The starting design is a 75-residue minibinder that lies against the RNA-binding protein YlxQ of Bacillus subtilis, mainly through its second and third helices. All structures and outcomes described here come from computation, and none has been measured in the laboratory.

Target sequence: MSGMEWFPLLGLANRARKVVSGEDLVIKEIRNARAKLVLLTEDASSNTAKKVTDKCNYYKVPYKKVESRAVLGRSIGKEARVVVAVTDQGFANKLISLLD

Starting binder: DPFLDEFRAFLAEKIPDYPQYQRDYAQIYQVKGGSIRGALNFFEDIAANSLTPEFDEDFRENVQLVIDFLRERVQ

Computed backbone of the complex, before any changes:
Amino acid sequence: MSGMEWFPLLGLANRARKVVSGEDLVIKEIRNARAKLVLLTEDASSNTAKKVTDKCNYYKVPYKKVESRAVLGRSIGKEARVVVAVTDQGFANKLISLLD
Amino acid sequence: DPFLDEFRAFLAEKIPDYPQYQRDYAQIYQVKGGSIRGALNFFEDIAANSLTPEFDEDFRENVQLVIDFLRERVQ
């Protein structure tokens, strides 16, 4: 499958102010229809993963998994992040295609 | 890689206030295996399919500057 092309693309999306991170903020963006894609890490706790994916499924927001909180955090210039939302449809579409 | 050095110098000149932003552009070239053609195709796809007229104009202009830089060197 695709390598790490999503990593720098998410970084650019973050620089364009189209990424939010953190469980509470991501759920807020999901509920308000601003989240166009959610990225969740494989190493998120089962409680966090269930809460986030339940919201994604309810509000019909696509989500994809990436390998770890360290990798996800580094993609946006931070240390660790278990969940982010992409709030721009264009970036979201491209990220979905790279993560499929 | 001499092209990577040149690309980083270009990015630093044109986008001096955003080191992470410069790194993300350069990293796309690297994840494309050091292929100028591969990086160009990636950014052209972004510009054509992911940037709308309502998008941040400075960001769109920066992507186009990168496309122009790569086009001059792909041959």

Binder helix 2 runs along the target helix bearing E5, P8, G11, L12 and R15. Helix 3 meets target L9, G90 and K94, while binder F55 and F59 rest against target A16 and F91. Salt bridges join binder K32 to target E5 and binder D45 to target K94.

For the first candidate, Q20H/Y21D/V31K, the predicted binding verdict is unfavorable. Binder D21 forms a salt bridge with target R15 but lacks the tyrosine's contact with L12. K31 trades target M4 for a hydrogen bond to the M1 backbone, and H20 stays peripheral. The binder's K32 salt bridge and S50 contacts also disappear, which may outweigh the gains.

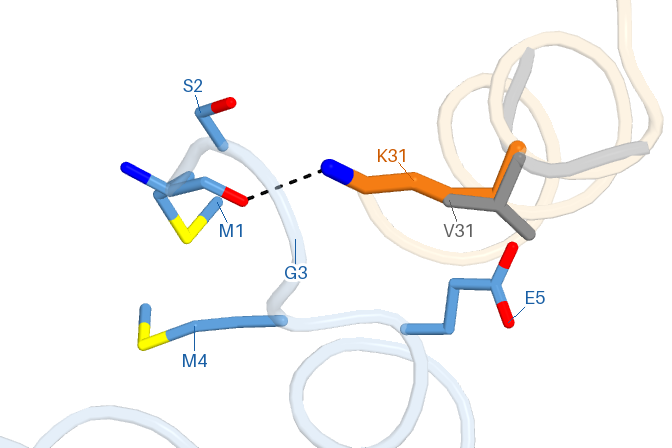
V31K beside target M1 to E5, with the old side chain gray, the new one orange and target residues blue. These views use one predicted model apiece and draw its polar contacts as dashes; some don't hold up in repeat predictions, and the text doesn't count them.

If Y18D/D24N/Q30E/I46V is engineered into the starting binder, the target is expected to find it an essentially unchanged partner. Binder position 18 loses target R15, position 24 loses P8, and position 30 remains out of contact. V46 shifts from target L9 to F91 and K94, perhaps compensating. The starting design is retained.

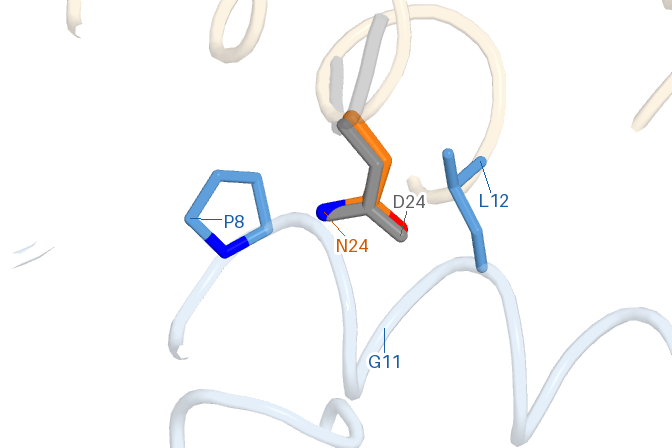
D24N beside target P8, G11 and L12.

In the event of F43W, modelled affinity decreases. The phenylalanine only grazes target L12, whereas tryptophan rests against it, and binder Y18 loses target R15. The larger ring may disturb neighboring side chains, so closer contact need not mean a better fit.

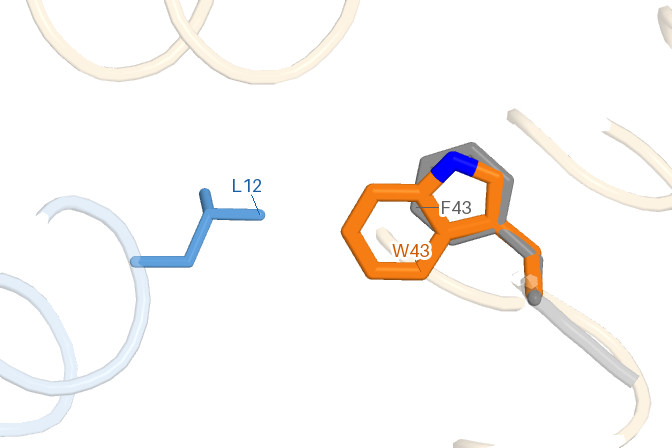
F43W beside target L12.

Looking at D24I, the computed verdict is strongly unfavorable. The aspartate sits against target P8, G11 and L12, but with isoleucine the binder can no longer be placed reliably. This close approach to the target helix may leave little room for a bulkier, wholly nonpolar side chain.

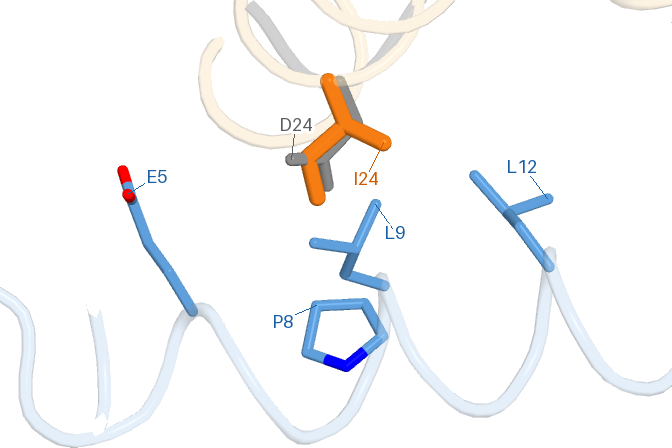
D24I with target E5, P8, L9 and L12.

With D45W built in, the target is predicted to find the binder a much tighter partner. The aspartate offers a salt bridge to target K94, while tryptophan lies across G90, F91 and K94. Covering a glycine, an aromatic ring and the hydrocarbon stem of a lysine plausibly repays the loss of the charge pair. This becomes the best design so far.

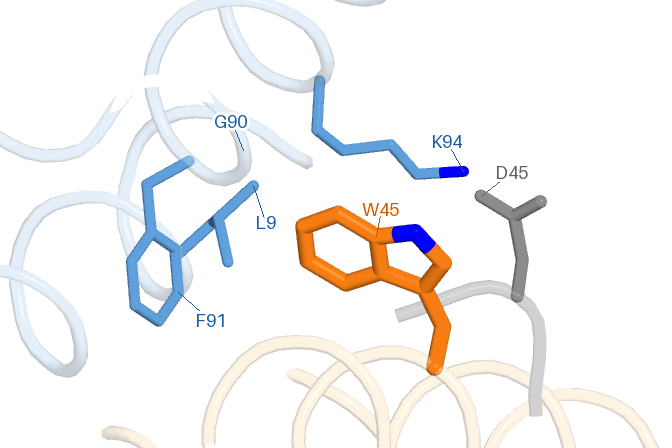
D45W with target L9, G90, F91 and K94.

On adding Y21E/I28V/S50I/D56P, predicted affinity increases. Binder E21 keeps contact with target R15 and adds a salt bridge, and I50 reaches target G90 and F91, where the serine has no lasting contact. V28 keeps target P8 but loses L12, and P56 exchanges a salt bridge with target R17 for contact with A16. Charge pairing and nonpolar coverage may both help, although their shares cannot be separated. All four replacements are carried forward.

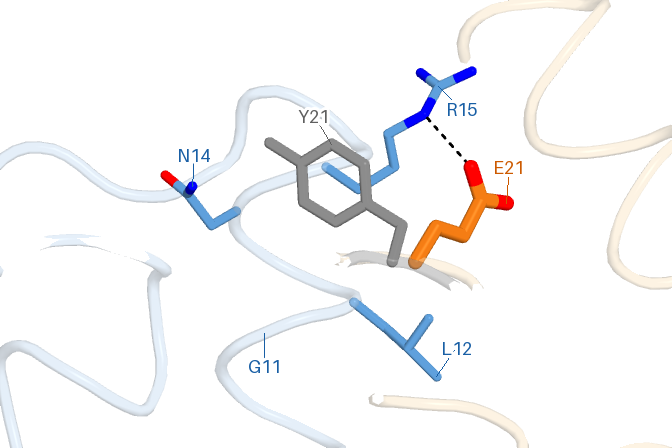
Y21E with target G11, L12, N14 and R15.

For P56Y, the modelled binding verdict is unfavorable. Tyrosine gives up the proline's contact with target A16 to lie against R17 and hydrogen-bond to it, while binder Y18 loses its hydrogen bond to target R15. Proline's rigidity may also help shape this binder loop, and it stays.

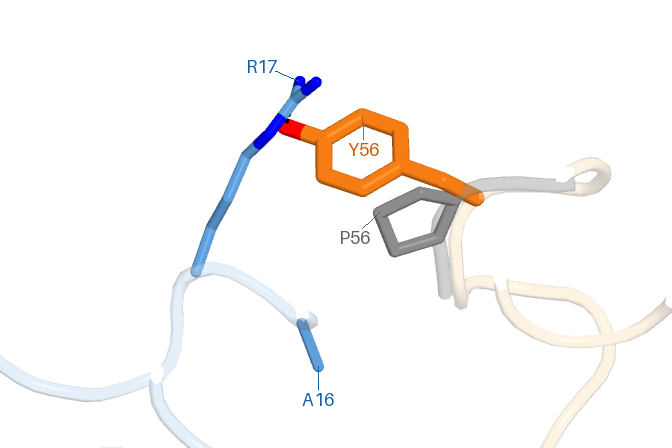
P56Y beside target A16 and R17.

If D24T/F43L/W45D is introduced, the target is expected to find a slightly tighter partner. Binder T24, small and polar like aspartate, keeps target P8, G11 and L12, and L43 only brushes L12, as phenylalanine does. By now W45 touches only target K94, with binder I50 covering G90 and F91, which may explain why returning to a salt bridge is affordable. This candidate becomes the best design so far.

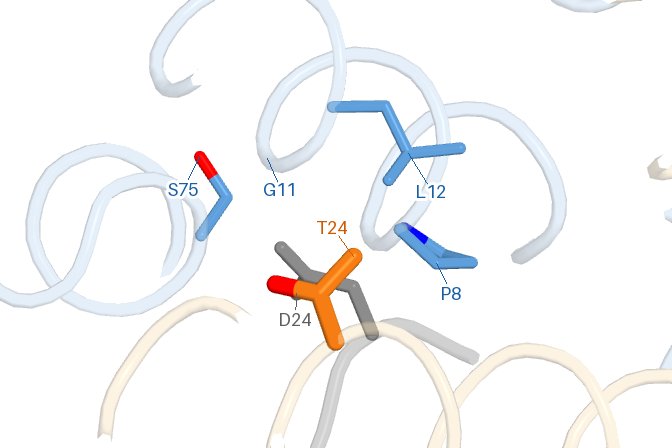
D24T with target P8, G11, L12 and S75.

In the event of Q27I/I50W/D58I, computed affinity falls sharply, and no dependable arrangement of the complex emerges. Beforehand, binder Q27 meets target F7 and P8, I50 meets G90, F91 and K94, and D58 pairs with R15. Crowding at position 50 and loss of the charge pair are plausible causes, but neither is isolated.

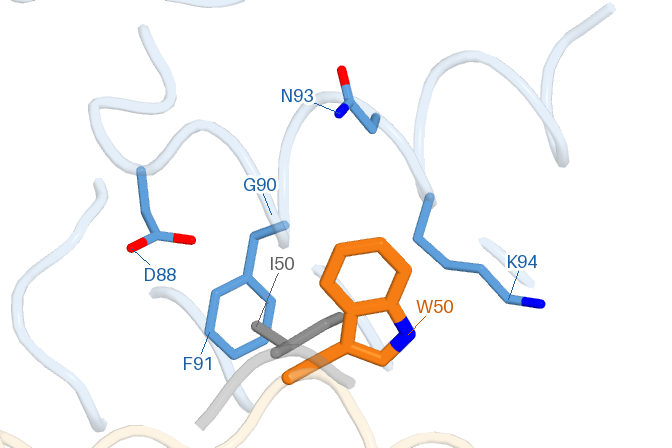
I50W with target D88, G90, F91, N93 and K94.

Looking at Q30Y/K32Y/G33R/F59W, the predicted verdict is unfavorable. Binder Y32 touches target M1 and E5 but cannot keep the lysine's salt bridge, while Y30 and R33 find no stable contact. W59 gains target F91 as binder I46 and L51 lose it, suggesting that the larger ring competes with its neighbors.

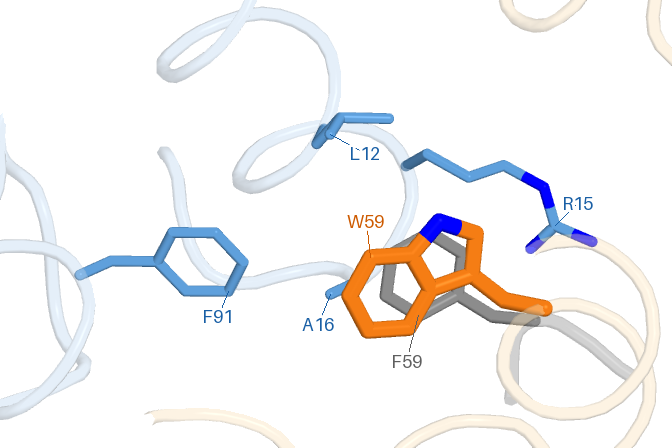
F59W with target L12, R15, A16 and F91.

With T24D/V28I/V31I/V63F in place, the binder is modelled as about an equal partner to the best design so far. Both isoleucines touch the same target residues as the valines, D24 adds a hydrogen bond to the target L12 backbone, and F63 only skims L12. These modest changes in helix 2 appear tolerated, but the candidate is not kept.

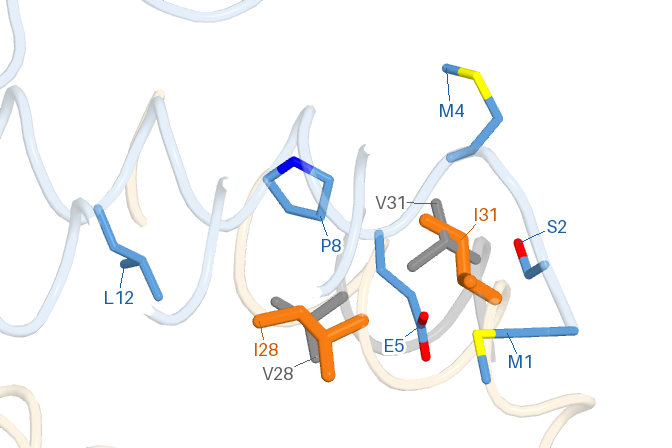
V31I and V28I with target M4, E5, P8 and L12.

Given A9R/T24Y/Y25F/V31S, affinity is predicted to decrease. Binder Y24 leaves target P8, reaching R15 and hydrogen-bonding to the backbone of S75 and G77. S31 gains a backbone hydrogen bond with target G3 but loses M4 and P8. F25 keeps target L12, and R9 stays off the interface. The new hydrogen bonds may not make up for the nonpolar contact lost around target P8.

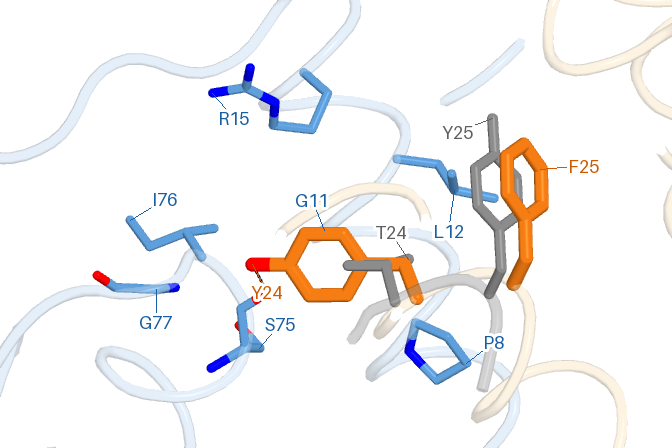
T24Y and Y25F with target P8, L12, R15, S75 and G77.

For G33Y, the computed binding verdict is neutral. Glycine scarcely reaches target M1, whereas tyrosine lies against it and hydrogen-bonds to its backbone. Chain ends are often mobile, so holding one may be worth little. The glycine is retained.

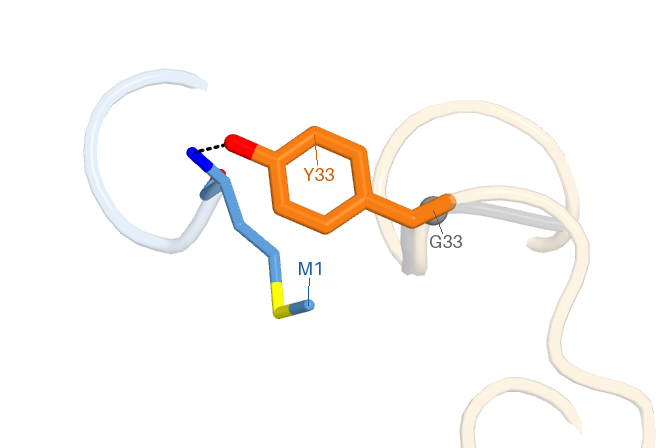
G33Y beside target M1.

If K32R is engineered into the binder, the target is expected to find it much the same partner. Arginine preserves the salt bridge with target E5, though not the lysine's close packing, suggesting that charge is what matters here. The lysine stays.

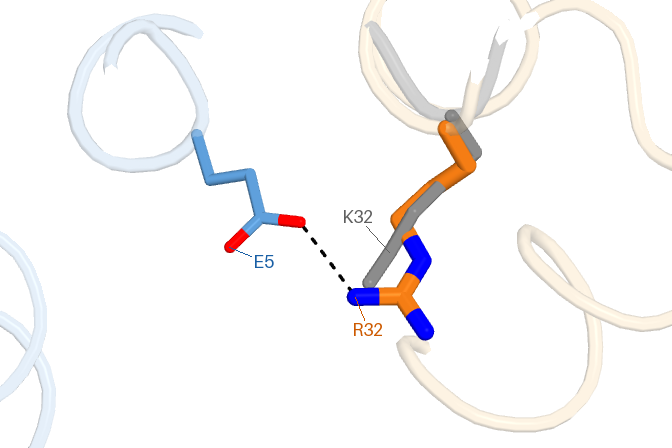
K32R beside target E5.

The best design overall carries Y21E/D24T/I28V/F43L/S50I/D56P. Its interface is modelled with confidence, and it is predicted to bind far better than the start.

Final binder: DPFLDEFRAFLAEKIPDYPQEQRTYAQVYQVKGGSIRGALNFLEDIAANILTPEFPEDFRENVQLVIDFLRERVQ

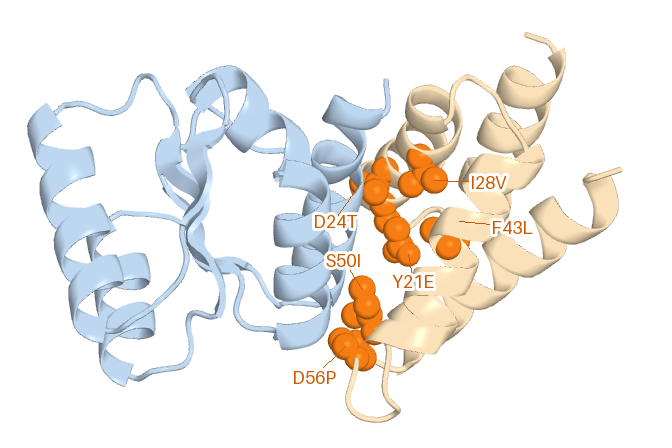
The final complex, with the target pale blue, the binder pale orange and side chains that differ from the start as orange spheres.

Against YlxQ, the predictions favor nonpolar coverage of two surfaces. Target G90, F91 and K94 are served by binder I46 and I50, or by W45 when position 50 is serine. The target helix from M4 to A16 suits a small polar residue at binder position 24, valine or isoleucine at 28 and 31, aromatic rings at 25, 55 and 59, and proline at 56. Around these, the models favor complementary charges: acidic residues at binder positions 21 and 58 for target R15, a basic one at 32 for E5, and aspartate at 45 for K94 once I50 is present.

The predictions argue against isoleucine at binder position 24, tryptophan at 43 and tyrosine at 56. Less certainly, since these replacements come in groups, they also discourage larger side chains such as Y24, W50 and W59, and removal of the charges at 32 and 58.